A nanobody against a HicB-like antitoxin

The surface covered by this nanobody (VHH) was made of strands, loops and one side of a helix, with acidic side chains scattered among nonpolar ones. It belonged to a HicB-like antitoxin domain-containing protein from Hyphomicrobiales. All structures and binding changes here were computed rather than measured, and reflect how a prediction judged each variant's interface.

Target sequence, possibly one domain of the protein: MAGYRIELEPDDDTLMVICPALPEVATFGEDEADARRHAVDAIEEALAARIADGRDLPPFEDGADVVRLPLLTLLKAALYSELRRQGLTRADLVRRLDWKRESVDRLFRLDHASRLDQIEAAMAALGREVDLVVREAA

Starting binder, numbered sequentially rather than by an antibody scheme: QWQLVESGGGLVQAGGSLRLSCTASGFTFSNYRLGWYRQTAGNEREWVAFISTSGSGRYADSVKGRFTISRDNAKNTVYLQMNSLKPEDTAVYYCAATERKGGNMSHWGQGTPVTVSS

In the starting model, the binder's W47 and F50 lay across a nonpolar patch formed by target M16, I18, P23 and A26. Binder R58, R100 and K101 formed salt bridges with target E9, D13 and E30 respectively, while binder E44 paired with target R50 and R55.

1. With N104F in CDR3, the complex was predicted to be less tight than with the starting binder. The asparagine had rested against target V25 and A42 and hydrogen-bonded to the backbone of A26 and A42. The variant could not be placed reliably, perhaps because a rigid ring gave up those bonds and fitted the space poorly.

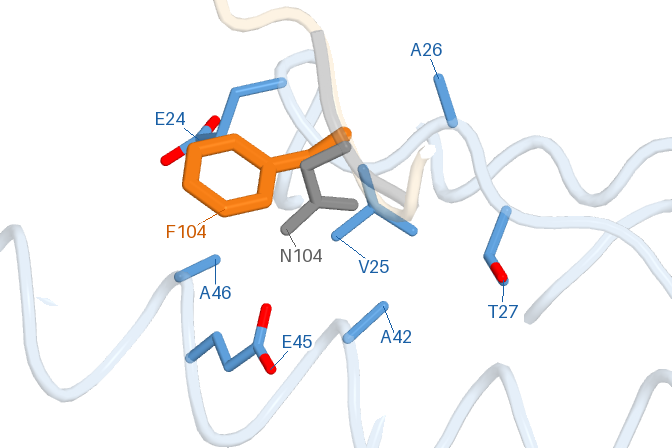
N104F beside target V25, A26, A42 and E45, with the old side chain gray, the new one orange and target residues blue. The close-ups each come from a single predicted structure, whose polar contacts are dashed; the text follows the consensus of the predictions, so the two can differ.

2. When R100A was applied to CDR3, predicted binding rose sharply, making this the best design so far. The salt bridge to target D13 disappeared, and alanine only grazed target T14. The binder shifted, however: its R33 gained a salt bridge to target D11 and a hydrogen bond to T14, and its N43 backbone bonded to target R55. Binder R33 lost its bond to target T27, and binder W47 its packing against target P23. Removing the long side chain may have allowed a better overall fit, worth more than one ion pair.

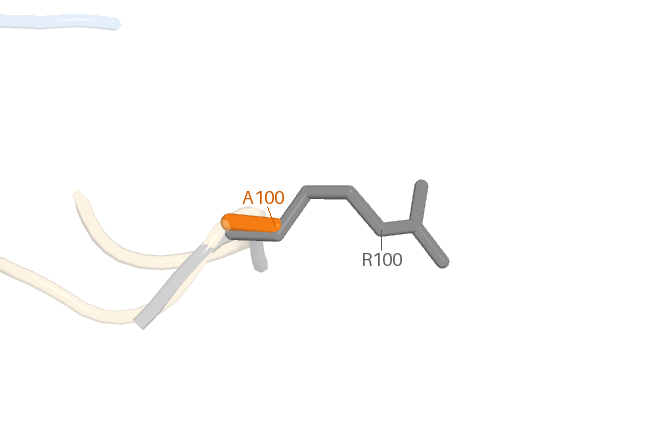
R100A, with the old binder laid onto the new pose and no target residue close enough to draw.

3. K101H and M105N, both in CDR3, were together expected to weaken binding greatly. The lysine had only brushed target E30, whereas the methionine had lain against target F28. Losing that nonpolar contact was a plausible cost, but the variant had no dependable pose and the two effects could not be separated.

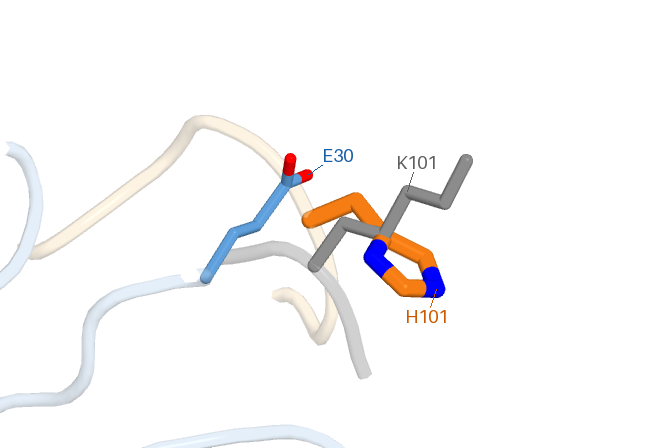
K101H and target E30.

4. The complex carrying S52R in CDR2 was modelled as far less tight than that of the best design so far. Serine had hydrogen-bonded to target D12, and with arginine no convincing arrangement emerged. Although the target loop was acidic, a long cation probably needed more room than this position offered.

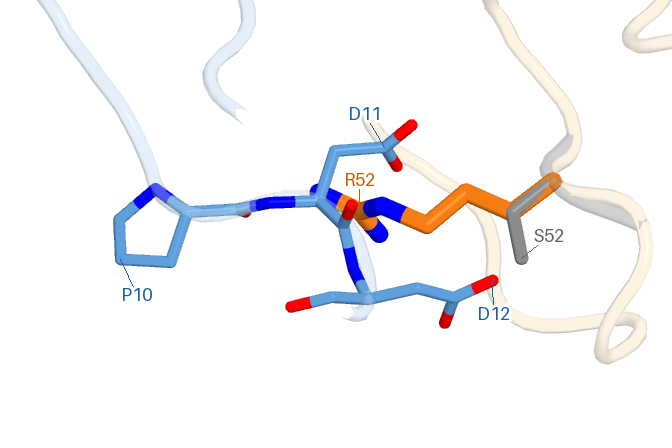
S52R laid onto the earlier design's pose, near target P10, D11 and D12.

5. With R58I applied to CDR2, computed binding went up, and the mutation was carried forward alongside R100A. By then the arginine had been bonding to the backbone of target P10 and touching M16, without its original salt bridge. Isoleucine packed against target E9, D11 and M16, and binder N104 gained a hydrogen bond to target E45. A compact hydrocarbon apparently suited the methionine and the carbon portions of the acidic residues around it.

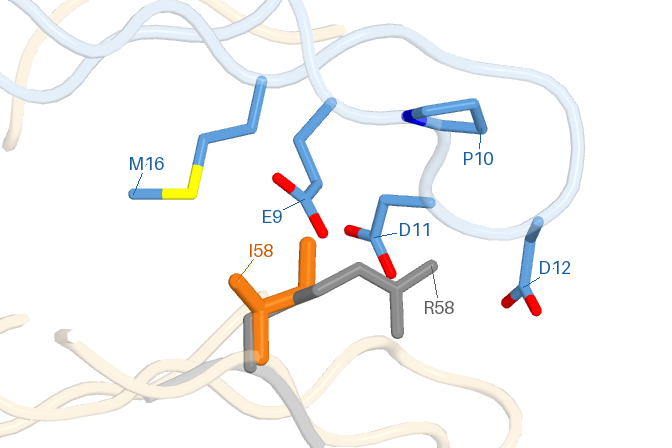
R58I among target E9, P10, D11 and M16.

6. N104R in CDR3 was expected to weaken binding severely. Asparagine had hydrogen-bonded to target T27 and E45 while touching A42, and the arginine variant found no reliable placement. Together with step 1, this suggested limited room beside the target helix, whatever attraction its acidic residues offered.

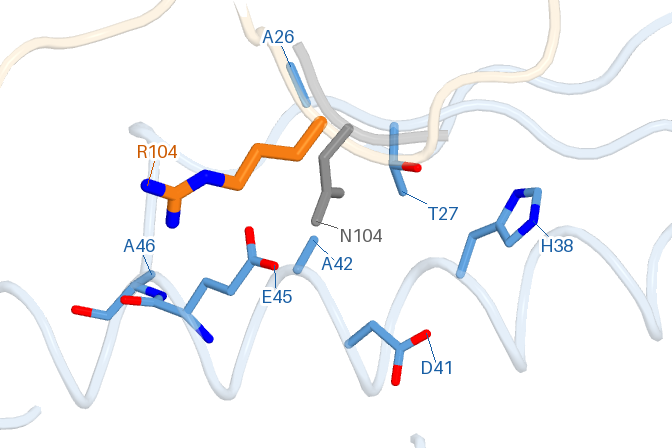
N104R near target T27, D41, A42 and E45.

7. The variant combining I58K in CDR2 with G102S in CDR3 was predicted to bind much less tightly than the best design so far. Lysine kept contact with target D11 and M16 and bonded to the P10 backbone, but lost the packing against E9 and formed no salt bridge. Serine, like the glycine before it, merely skimmed target F28. Either poorer packing or a less flexible CDR3 could have been responsible.

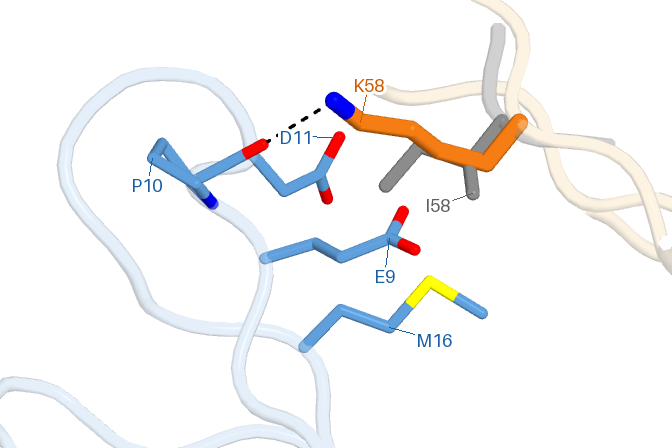
I58K with target E9, P10, D11 and M16.

8. When R33S was introduced into CDR1, modelled binding fell steeply. Arginine had supplied a salt bridge to target D11, a hydrogen bond to T14 and packing against F28, while serine made no lasting contact. The binder moved, and although its M105 gained target A26, its framework lost contacts with target P23 and R55. The arginine's reach seemed to help hold the whole binder in position.

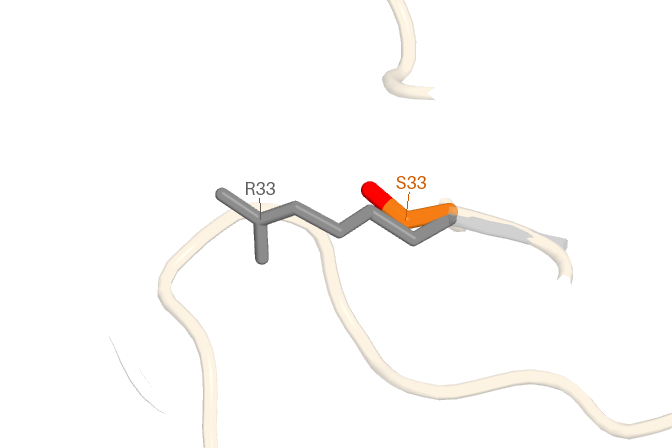
R33S, with the old binder superimposed on the new pose and no target residue within drawing distance.

9. K101Y in CDR3 was expected to reduce binding substantially. Tyrosine lay against target T14 and E30, where lysine had hardly reached E30. The contacts did not explain the loss, but showed that touching more of the target was no guarantee of a better prediction.

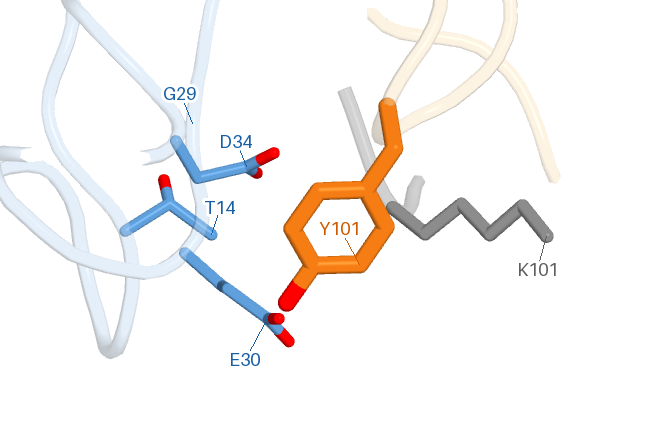
K101Y beside target T14, G29, E30 and D34.

10. With G103F and N104I in CDR3, the complex was predicted to be tighter, and both joined R58I and R100A in the best design so far. Glycine had bonded through its backbone to target T27 and F28. Phenylalanine instead paired its backbone with that of target A26 and T27 and packed against D41 and A42. Isoleucine exchanged the asparagine's hydrogen bonds for packing against target E24, A42, E45 and A46.

The pose shifted too. Binder R33 left target D11 and T14 for the A26 backbone, and binder N43 released target R55, while binder Y37 met target P23 and binder S56 bonded to target D11. Covering the helix's small alanines with nonpolar side chains probably helped, though this step alone could not divide the credit.

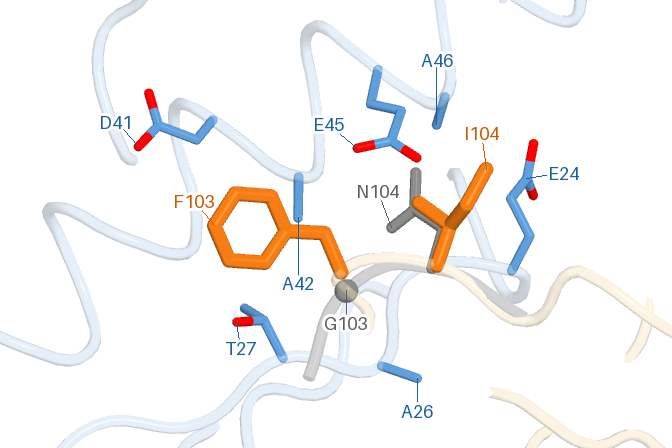
G103F and N104I near target E24, A26, T27, D41, A42, E45 and A46, with the old binder laid onto the new pose.

11. Once G102K was applied to CDR3, predicted binding dropped a long way. Neither residue did more than graze the target near A26, but the neighbours suffered: binder F103 lost its backbone bond to target T27, and binder I104 lost contact with target A42. Glycine may have permitted a loop shape that seated both.

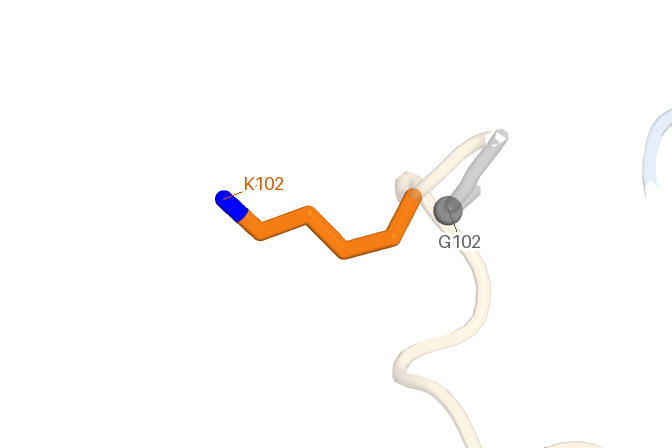
G102K, with no target residue near enough to be shown.

12. M105N in CDR3, this time alone, was expected to weaken binding. The backbone hydrogen bond with target E24 survived, but the methionine's packing against target A26 was lost. Binder T98 picked up contact with that alanine, apparently without making up for the longer nonpolar side chain.

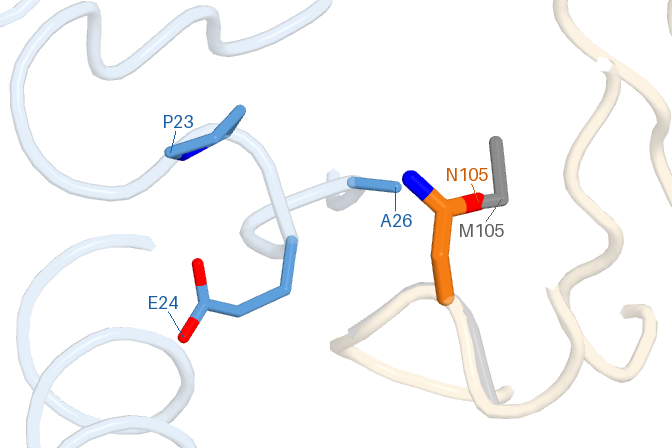
M105N alongside target P23, E24 and A26.

13. The complex with Y59I in CDR2 and G102A in CDR3 was computed to be less tight than that of the best design so far. Binder position 59 lost a faint contact with target E9, and position 102 lost one with target T27 while still brushing A26. These small changes explained little. A preference for glycine would fit step 11, but the tyrosine's removal could also have mattered.

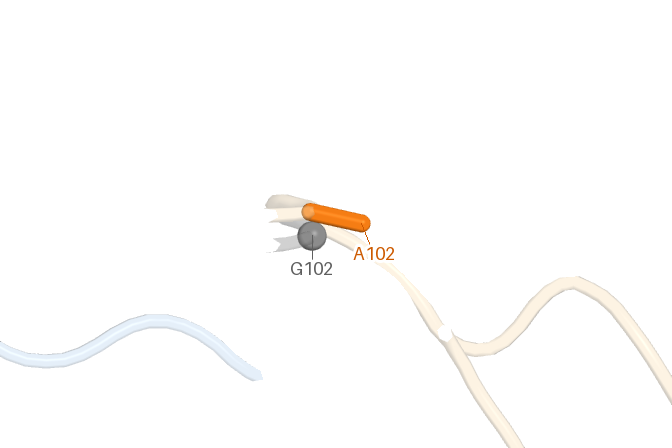
G102A, with no target residue in drawing range.

14. When T98A and A100R were made together in CDR3, modelled binding fell heavily. Position 98 lost its light touch on target A26, and the restored arginine, like alanine, only skimmed target F28, without recovering its old salt bridge. Elsewhere, binder E44 lost its salt bridge to target R50, and binder I104 came away from target A42. The result agreed with step 2, although T98A may have shared the blame.

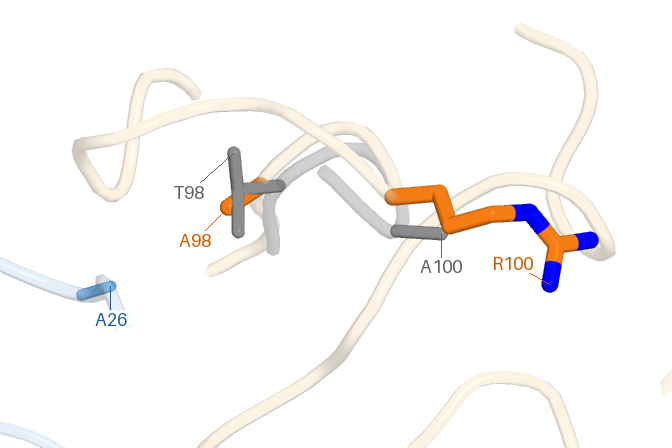
T98A and A100R with target A26.

15. S56R in CDR2 was expected to lower binding. Serine's hydrogen bond to target D11 gave way to packing and a salt bridge with target D12. As in step 4, arginine beside this acidic loop did not help, possibly because an exposed ion pair on a flexible side chain was worth less than the short hydrogen bond it replaced.

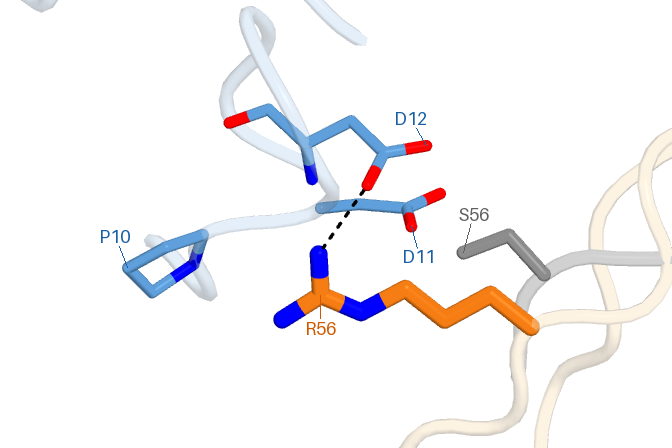
S56R next to target P10, D11 and D12.

16. The variant with R33I in CDR1 and I104K in CDR3 was predicted to bind far less tightly than the best design so far. Arginine had bonded to the backbone of target A26 and leaned on F28, while isoleucine had sat between target E24 and the helix. No trustworthy pose remained. Losing the arginine's reach or placing a charge against the target's alanines could each have contributed.

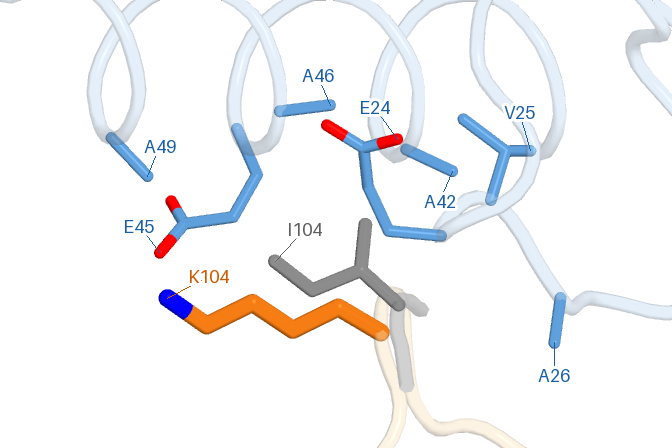
I104K among target E24, A42, E45, A46 and A49.

17. When I104N restored the original CDR3 residue, computed binding went down. Asparagine still touched target E24 and A42 and added hydrogen bonds to E45 and the A42 backbone, but no longer packed against E45 and A46. This isolated one mutation from step 10: with binder F103 present, isoleucine was preferred, probably because nonpolar coverage repaid more than polar bonds that had to compete with water.

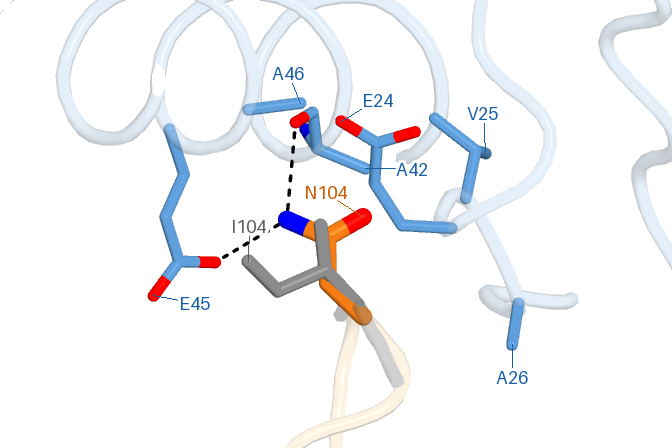
I104N facing target E24, A42, E45 and A46.

The best design overall came from step 10 and carried R58I, R100A, G103F and N104I. Its interface was modelled with confidence, and its predicted binding was far better than that of the starting binder.

Final sequence: QWQLVESGGGLVQAGGSLRLSCTASGFTFSNYRLGWYRQTAGNEREWVAFISTSGSGIYADSVKGRFTISRDNAKNTVYLQMNSLKPEDTAVYYCAATEAKGFIMSHWGQGTPVTVSS

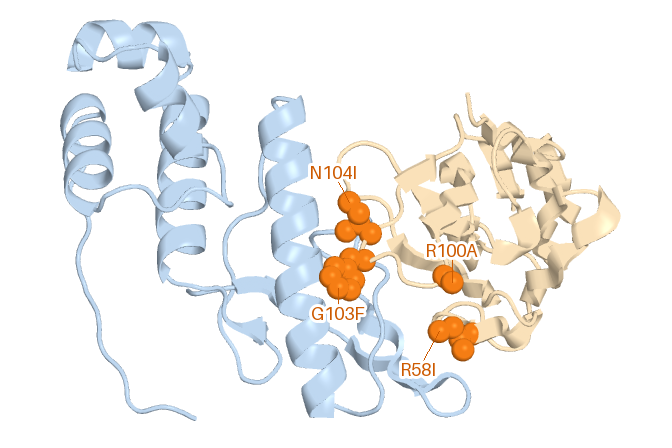
The final complex, with the target pale blue, the binder pale orange and the side chains that differ from the start as orange spheres.

The predictions favored a binder whose CDR3 paired its backbone with target E24, A26 and T27 and laid nonpolar side chains over that loop and the adjacent helix. Binder F103, I104 and M105 carried this contact. Isoleucine at 104 and methionine at 105 each outperformed asparagine, whereas F103 was never tested alone. Nearby, the preferred residues were a small alanine at 100, the original lysine at 101 and a flexible glycine at 102.

Outside CDR3, the models favored a long arginine at binder position 33 reaching target A26 and F28, a short hydrogen-bonding serine at 56 for target D11, and a branched nonpolar residue at 58 against target M16. Binder Y37, R45, W47, F50 and W108 supplied further packing, and binder E44 paired with target R50, but none of these was varied.

Above all, the predictions argued against adding positive charge simply because the target surface was acidic. Every variant that introduced arginine or lysine, alone or with another mutation, fared worse. They also disfavored bulky residues at binder position 104 and mutations that loosened its packing against the target helix.